Student: The target is a DUF2269 family protein from Alphaproteobacteria: MVYHFWYILIHVGLGLVGYNIFLFTNTGGIYAALASAVVQAYAMWEIHKLAWPRFQEAQAKAASFNEAEQMKKDYRSRLVRQWIFRTCIYALLTLIAAMAARGGYGA
The starting minibinder is: SKEEKEKKKADELAFVDKAVALLRQIVVAYPDDDDNNIPEDEKEEEKQDYLKMLEVAKEFIKAIVNARFA

This is the structural model for those sequences.
Amino acid sequence: MVYHFWYILIHVGLGLVGYNIFLFTNTGGIYAALASAVVQAYAMWEIHKLAWPRFQEAQAKAASFNEAEQMKKDYRSRLVRQWIFRTCIYALLTLIAAMAARGGYGA
Amino acid sequence: SKEEKEKKKADELAFVDKAVALLRQIVVAYPDDDDNNIPEDEKEEEKQDYLKMLEVAKEFIKAIVNARFA
Repeated sequence: MVYHFWYILIHVGLGLVGYNIFLFTNTGGIYAALASAVVQAYAMWEIHKLAWPRFQEAQAKAASFNEAEQMKKDYRSRLVRQWIFRTCIYALLTLIAAMAARGGYGA
Repeated sequence: SKEEKEKKKADELAFVDKAVALLRQIVVAYPDDDDNNIPEDEKEEEKQDYLKMLEVAKEFIKAIVNARFA
């Protein structure tokens, strides 16, 4: 099990920066979404590096070329879905951290 | 003023709790990947990782609130 403490620190820090940006513009939501998407793209690259050898080992046990190719498609689809989900969750955390730093009661 | 400060602190901590609880509900309700080639324990491990991350994030954000009222 991998514990992603550093991404929590990064996104709380982005919330503190976003608090300053949010005071000067009404683009805090867009900022949170874009910043999180970039950070989580890096996170997905790190996840891919850790998962790739395990995937290759499982793919080597495939009964056919068609099964191995389907496993590759499934692997890619999982990474994309995970990226989208992580981006949504961490962007919302960034917004919560920004509100906590500001002292507001946003929903 | 001390009573007002304590009430505002309690209100902000409650907001953080409620916001993170909503995120936890989203994680719990998120459909598992229906890909037949991915082990079920791997899908559950990822969900538990998100829930652990959300709890750590909640405590860190609450620490920010507490620091503002110190």
Where do they meet?

Tutor: The binder's two helices lie against a mostly helical site. Target I8, V12, F85, I89, L93, I96 and A100 form a hydrophobic stretch, with target R54, R78 and R81 toward one end. Every structure and outcome here is a model's prediction, not a laboratory measurement. Each round alters the parent, the best design so far, and its substitutions carry forward only if they improve on it.

Student: Binder M53 touches target I8, Y90 and L93, and binder A57 also meets L93. Should I worry about M53L with A57L?

Tutor: Yes, predicted binding is far worse. No reliable pose emerges. Two branched leucines may fit poorly around target L93, though their effects can't be separated.

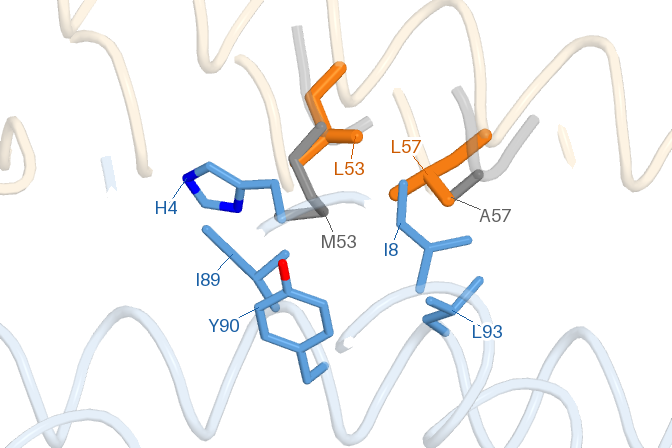
M53L and A57L near target I8, Y90 and L93, with old side chains gray, new ones orange and target residues blue. Here and below, any dashes link polar atoms that lie close in one sampled model; the text counts only contacts that most of the models share.

Student: Binder D11 has no steady contact, while V65 rests on target A100. Might D11A with V65L bind more poorly?

Tutor: Yes, poorer binding is expected. A11 stays free and L65 still meets target A100, but binder L23 loses target I96. The longer leucine may nudge the helices out of place.

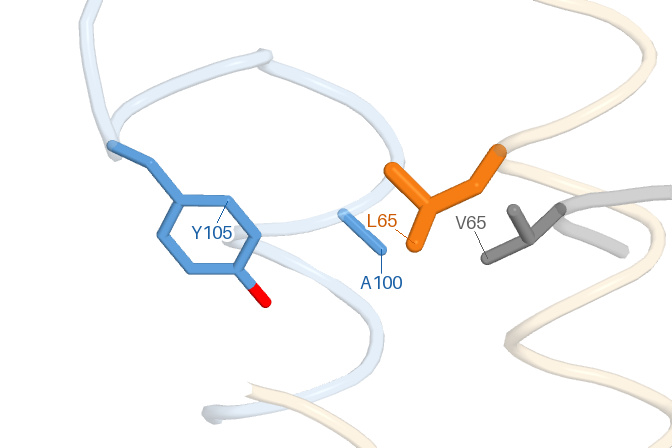
V65L beside target A100 and Y105.

Student: Binder L54 touches target L93, and R68 hydrogen-bonds to target A100's backbone and touches A101. Does L54F with R68Q make the association less stable?

Tutor: Yes, it is predicted to be less stable, and the binder's placement is uncertain. Phenylalanine may crowd target L93, or glutamine may fall short of the backbone.

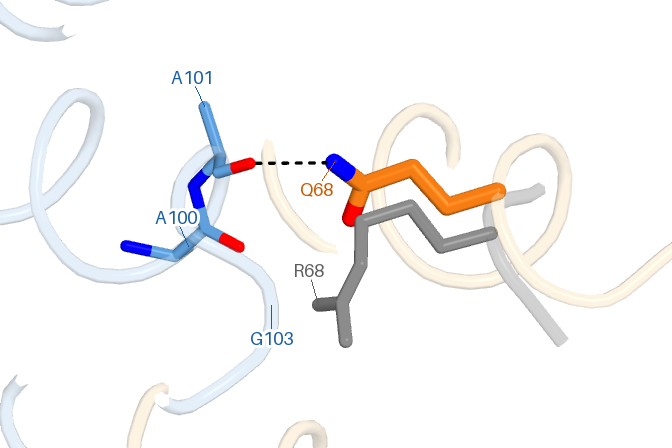
R68Q near target A100, A101 and G103.

Student: Binder D49 only grazes target M1 and H4. Is D49E with R68D, replacing that same hydrogen-bonding arginine, going to bind worse?

Tutor: Yes, far worse in the prediction, with no dependable pose. Aspartate can't donate a side-chain hydrogen bond to a backbone carbonyl. Both R68 replacements suggest arginine suits this helix end, though neither comes alone.

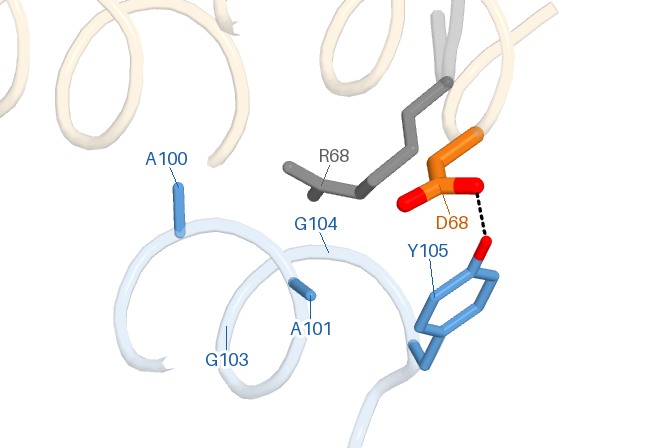
R68D near target A100, A101 and G103.

Student: Binder I38, in the loop, lies against target R78, and A57 against target L93. How is binding affected by I38V with A57L?

Tutor: Negatively, says the model, which settles on no clear pose. A57L now appears in two losing pairs, so leucine may be unsuitable there.

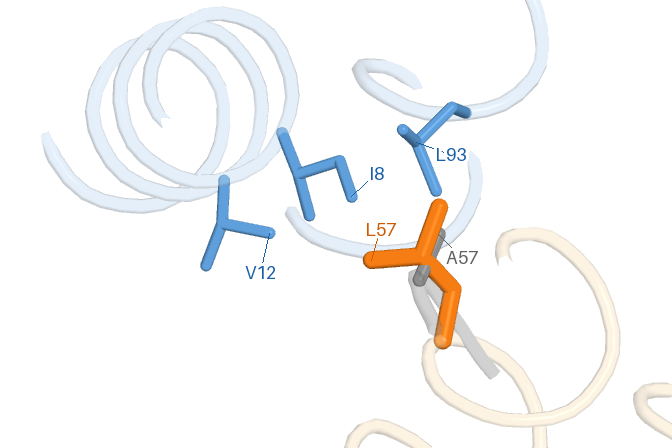
A57L among target I8, V12 and L93.

Student: Back to binder D11, which is free, and M53, on target I8, Y90 and L93. Could D11K with M53F boost binding?

Tutor: No, predicted binding stays level, so the parent stands. K11 brushes target G106 and F53 moves to target F5, while target F85 trades binder Y50 for P31. These exchanges may cancel out.

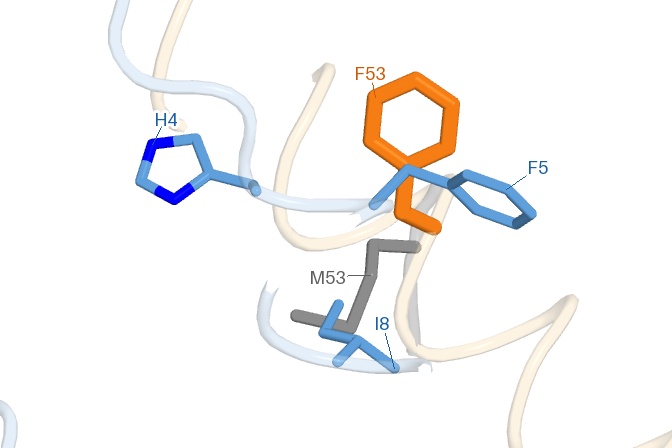
M53F near target H4, F5 and I8, with the old binder laid onto the new pose.

Student: Binder F15 touches target M99, Y30 touches target F85, and P31 has no steady partner. Should I worry about F15M, Y30N and P31F together?

Tutor: No, they are predicted to enhance binding, and this becomes the parent. N30 and F31 both meet target F85, while M15 has no steady contact. The salt bridges from binder D33 and E42 to target R81 and R54 disappear. Packing around F85 may outweigh those losses, but no substitution earns credit alone.

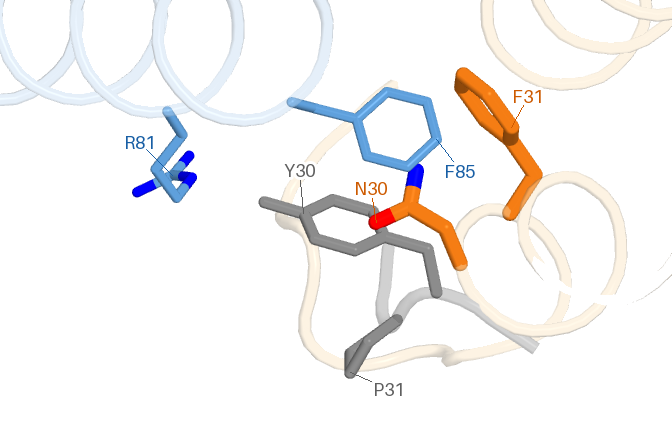
Y30N and P31F beside target R81 and F85.

Student: Binder F31 now sits on target F85, and F69 has no steady contact. Might F31Y with F69L bind more poorly?

Tutor: No, better binding is expected, and both carry forward. Y31 only skims target F85, and L69 stays free. Elsewhere, binder I26 gains F85, while binder I38 packs against target R78 and binder E46 forms a salt bridge with it. The benefit may therefore be indirect.

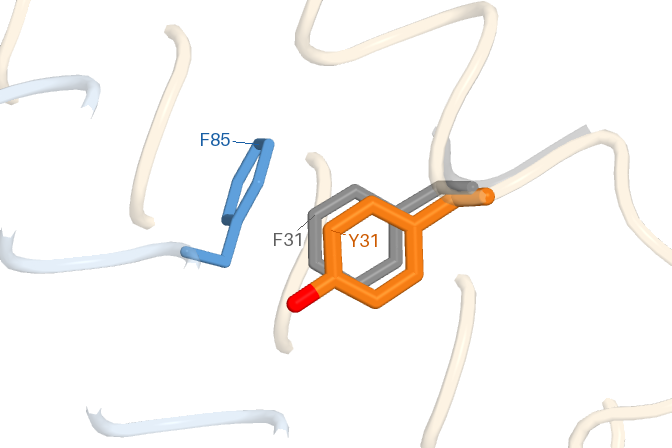
F31Y beside target F85.

Student: Binder I26 touches target F85, and M53 touches target H4, I8, Y90 and L93. Does I26M with M53F make the association less stable?

Tutor: Yes, much less stable, as modelled. M26 meets target I89 and L92, and F53 exchanges target H4 for L9 and V12. The pose shifts, and binder E46 loses its salt bridge, although E42 regains one with target R54. The rigid ring may pull the helix out of register.

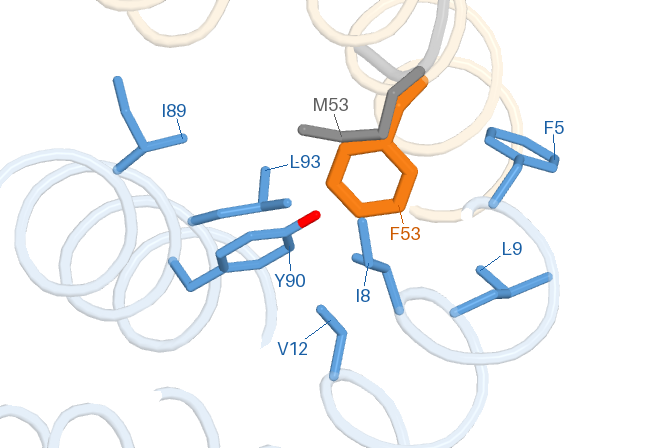
M53F among target I8, L9, V12, Y90 and L93.

Student: Binder I61 contacts target V12, I96 and A97, and I64 contacts target L16, A100 and A101. Is I61V with I64D going to bind worse?

Tutor: Yes, the prediction is far worse. V61 loses target I96, D64 keeps only target L16, and binder L23 and L54 leave target L93. Placing a charge on this hydrophobic patch is probably costly, and valine fills less space.

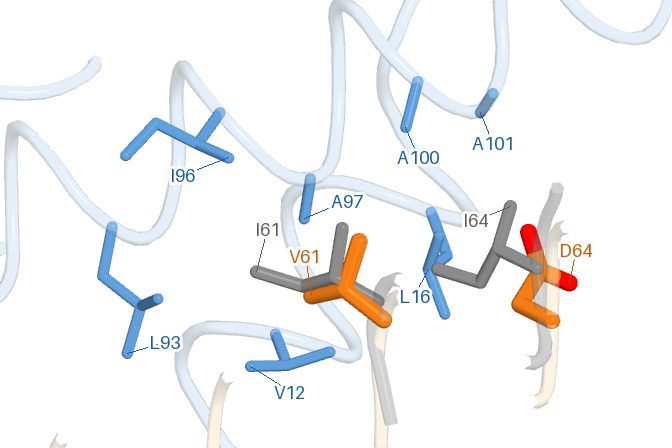
I61V and I64D near target V12, L16, I96 and A100.

Student: Binder E46 pairs with target R78, and D49 touches target M1. How is binding affected by E46H with D49E?

Tutor: Very negatively, in the model. E49 keeps target M1, but H46 has no steady partner, and binder I38 also leaves R78. Histidine, usually neutral, probably can't replace glutamate's attraction to arginine.

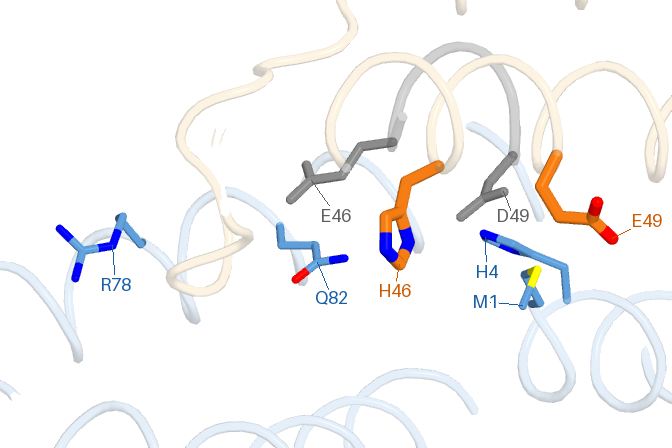
D49E and E46H near target M1, H4, R78 and Q82.

Student: Binder N30 rests on target F85, and A57 on target I8 and L93. Could N30L with A57I boost binding?

Tutor: No, predicted binding drops sharply, leaving no trustworthy pose to explain why. Isoleucine at 57 may share leucine's apparent difficulty, but N30L could also contribute.

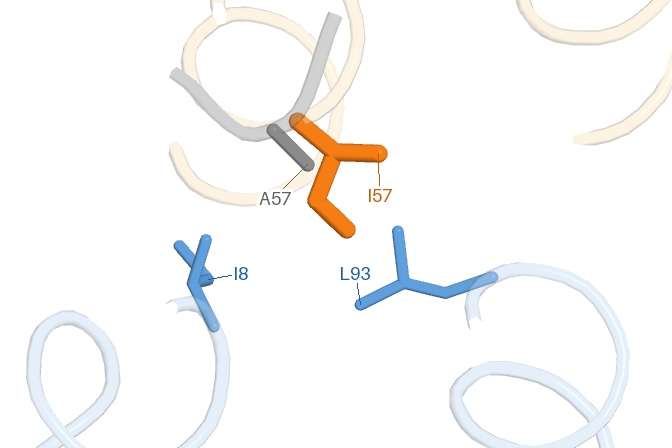
A57I beside target I8 and L93.

Student: Binder E12 grazes target G103, and I61 contacts target V12, I96 and A97. Should I worry about E12R with I61V?

Tutor: Yes, binding is predicted to worsen. R12 hydrogen-bonds to target M99's backbone, but V61 keeps only target V12. Binder L23 and L54 again leave target L93, as in the earlier I61V round, suggesting that isoleucine's extra carbon helps seat both helices.

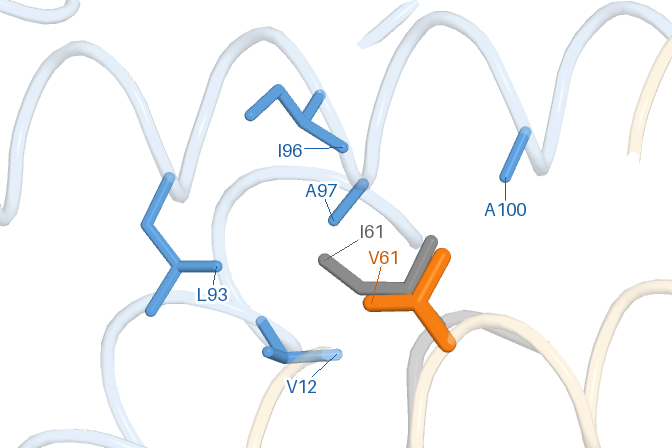
I61V near target V12, L93, I96 and A97.

Student: Binder E46 has its salt bridge to target R78, while K52 has no steady contact. Might E46N with K52V bind more poorly?

Tutor: Yes, much poorer binding is expected. Neither new residue holds the target, and binder D49 and I64 lose target M1 and A100, respectively. The missing negative charge is again a likely cause, though valine also favors helices less than lysine.

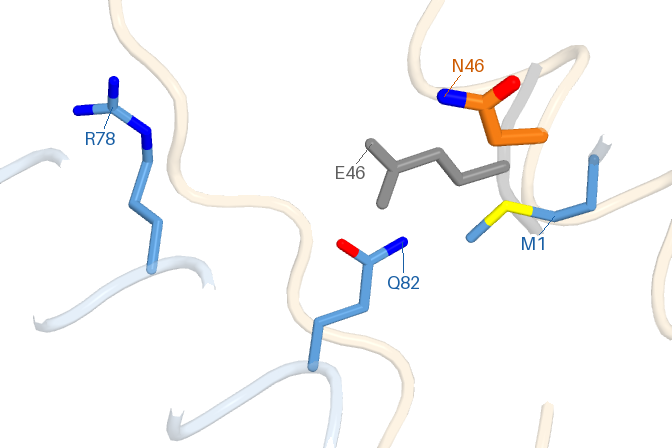
E46N near target M1, R78 and Q82.

Student: Binder N36 brushes target R81, and Y50 lies against target H4, F85 and R86. Does N36M with Y50F make the association less stable?

Tutor: Yes, computed stability falls greatly. M36 has no steady partner, F50 meets target F85 and I89, and the pose shifts, taking binder F60 off target F5 and I8. Tyrosine's hydroxyl may suit its polar neighbors, or asparagine may help shape the loop.

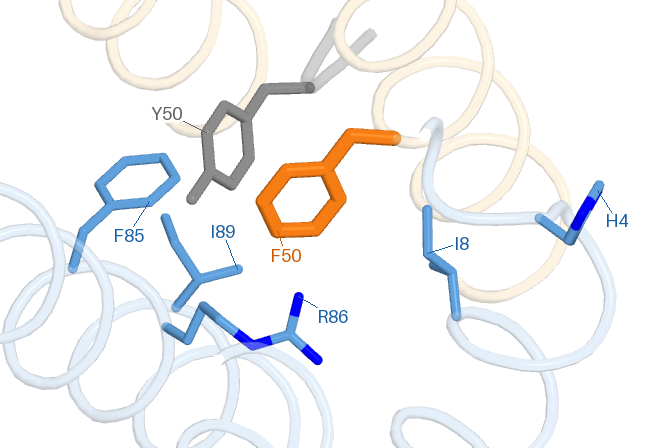
Y50F among target H4, F85, R86 and I89.

Student: Binder I26 touches target F85, and A57 touches target I8 and L93. Is I26M with A57Q going to bind worse?

Tutor: No, better by prediction, and this becomes the parent. M26 spans target F85 and I89, and Q57 meets target Y90 and L93. The pose shifts, with binder N30 and Y31 hydrogen-bonding to target Q82 and R86, respectively. Glutamine's flexible stem and polar tip may fit where leucine and isoleucine seem not to. Since I26M also appears in a losing pair, its partner seems to matter.

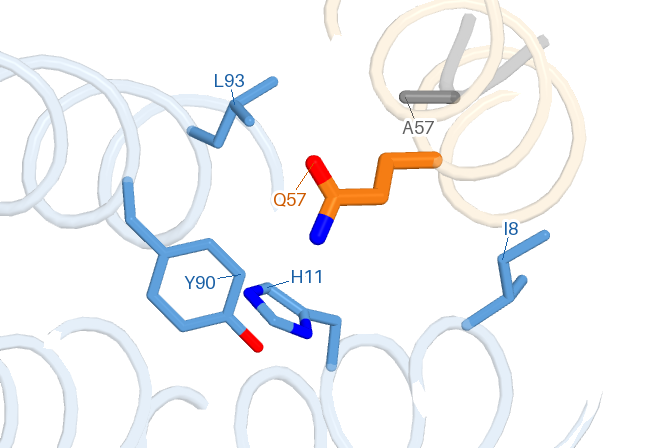
A57Q among target I8, H11, Y90 and L93.

Student: Binder E46 still pairs with target R78, and Y50 now touches target F85, R86 and I89. How is binding affected by E46R with Y50I?

Tutor: Very negatively, as predicted. R46 makes only glancing contacts, I50 meets target R86 and Y90, and binder N30 loses its hydrogen bond. The reversed charge probably repels target R78, and losing the ring may add to the cost.

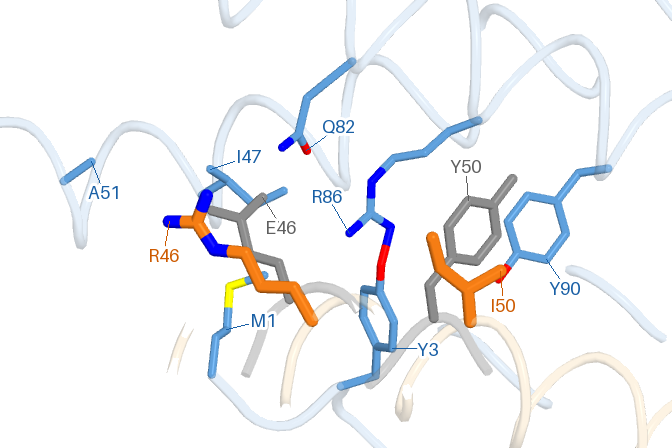
Y50I and E46R near target M1, Q82, R86 and Y90.

Student: Binder E45 touches target M1, next to binder E46 and its bridge to target R78. Could E45S with E46R boost binding?

Tutor: No, it is expected to reduce binding greatly. S45 loses its contact, and R46 only skims the target's own E46, I47 and L50. The pose shifts, and a new salt bridge from binder D35 to target R81 apparently can't make up for the one lost.

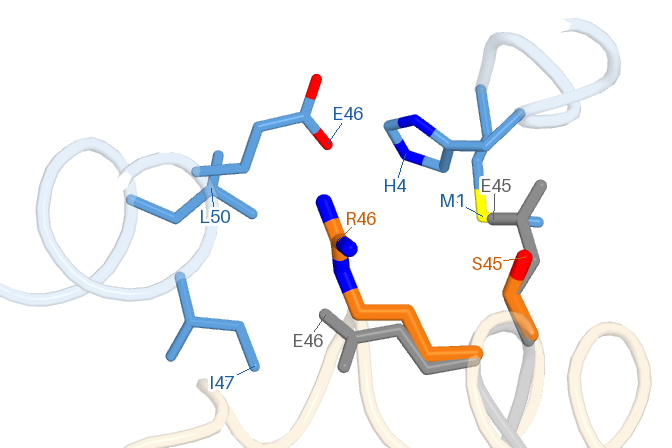
E46R and E45S near target M1, E46, I47 and L50, with the old binder laid onto the new pose.

Student: Which design comes out best?

Tutor: The one carrying F15M, I26M, Y30N, P31Y, A57Q and F69L. Its interface is confidently modelled, and it is predicted to bind far better than the start: SKEEKEKKKADELAMVDKAVALLRQMVVANYDDDDNNIPEDEKEEEKQDYLKMLEVQKEFIKAIVNARLA

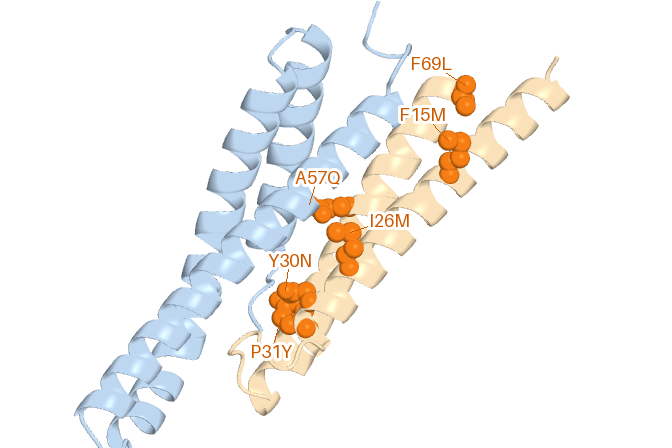
The final complex, with the target pale blue, the binder pale orange and side chains that differ from the start as orange spheres.

Student: So what does this target want from a binder?

Tutor: The predictions favor a hydrophobic face with polar anchors, though substitutions come in groups, so individual roles are inferred. Binder L23, L54, F60, I61 and I64 cover the patch formed by target V12, L16, L93, I96 and A100. Around target F85, they favor flexible M26 and aromatic Y50 on the binder, with N30 and Y31 hydrogen-bonding to target Q82 and R86. Binder M53 and Q57 supply long, flexible side chains in the middle.

The clearest preference is for an acid at binder position 46, facing target R78, since every round replacing it fares far worse. At the other end, binder R68 offers a long hydrogen-bond donor to target A100's backbone. The predictions disfavor designs that remove either anchor, put leucine or isoleucine at binder position 57, shorten I61, charge I64 or replace Y50.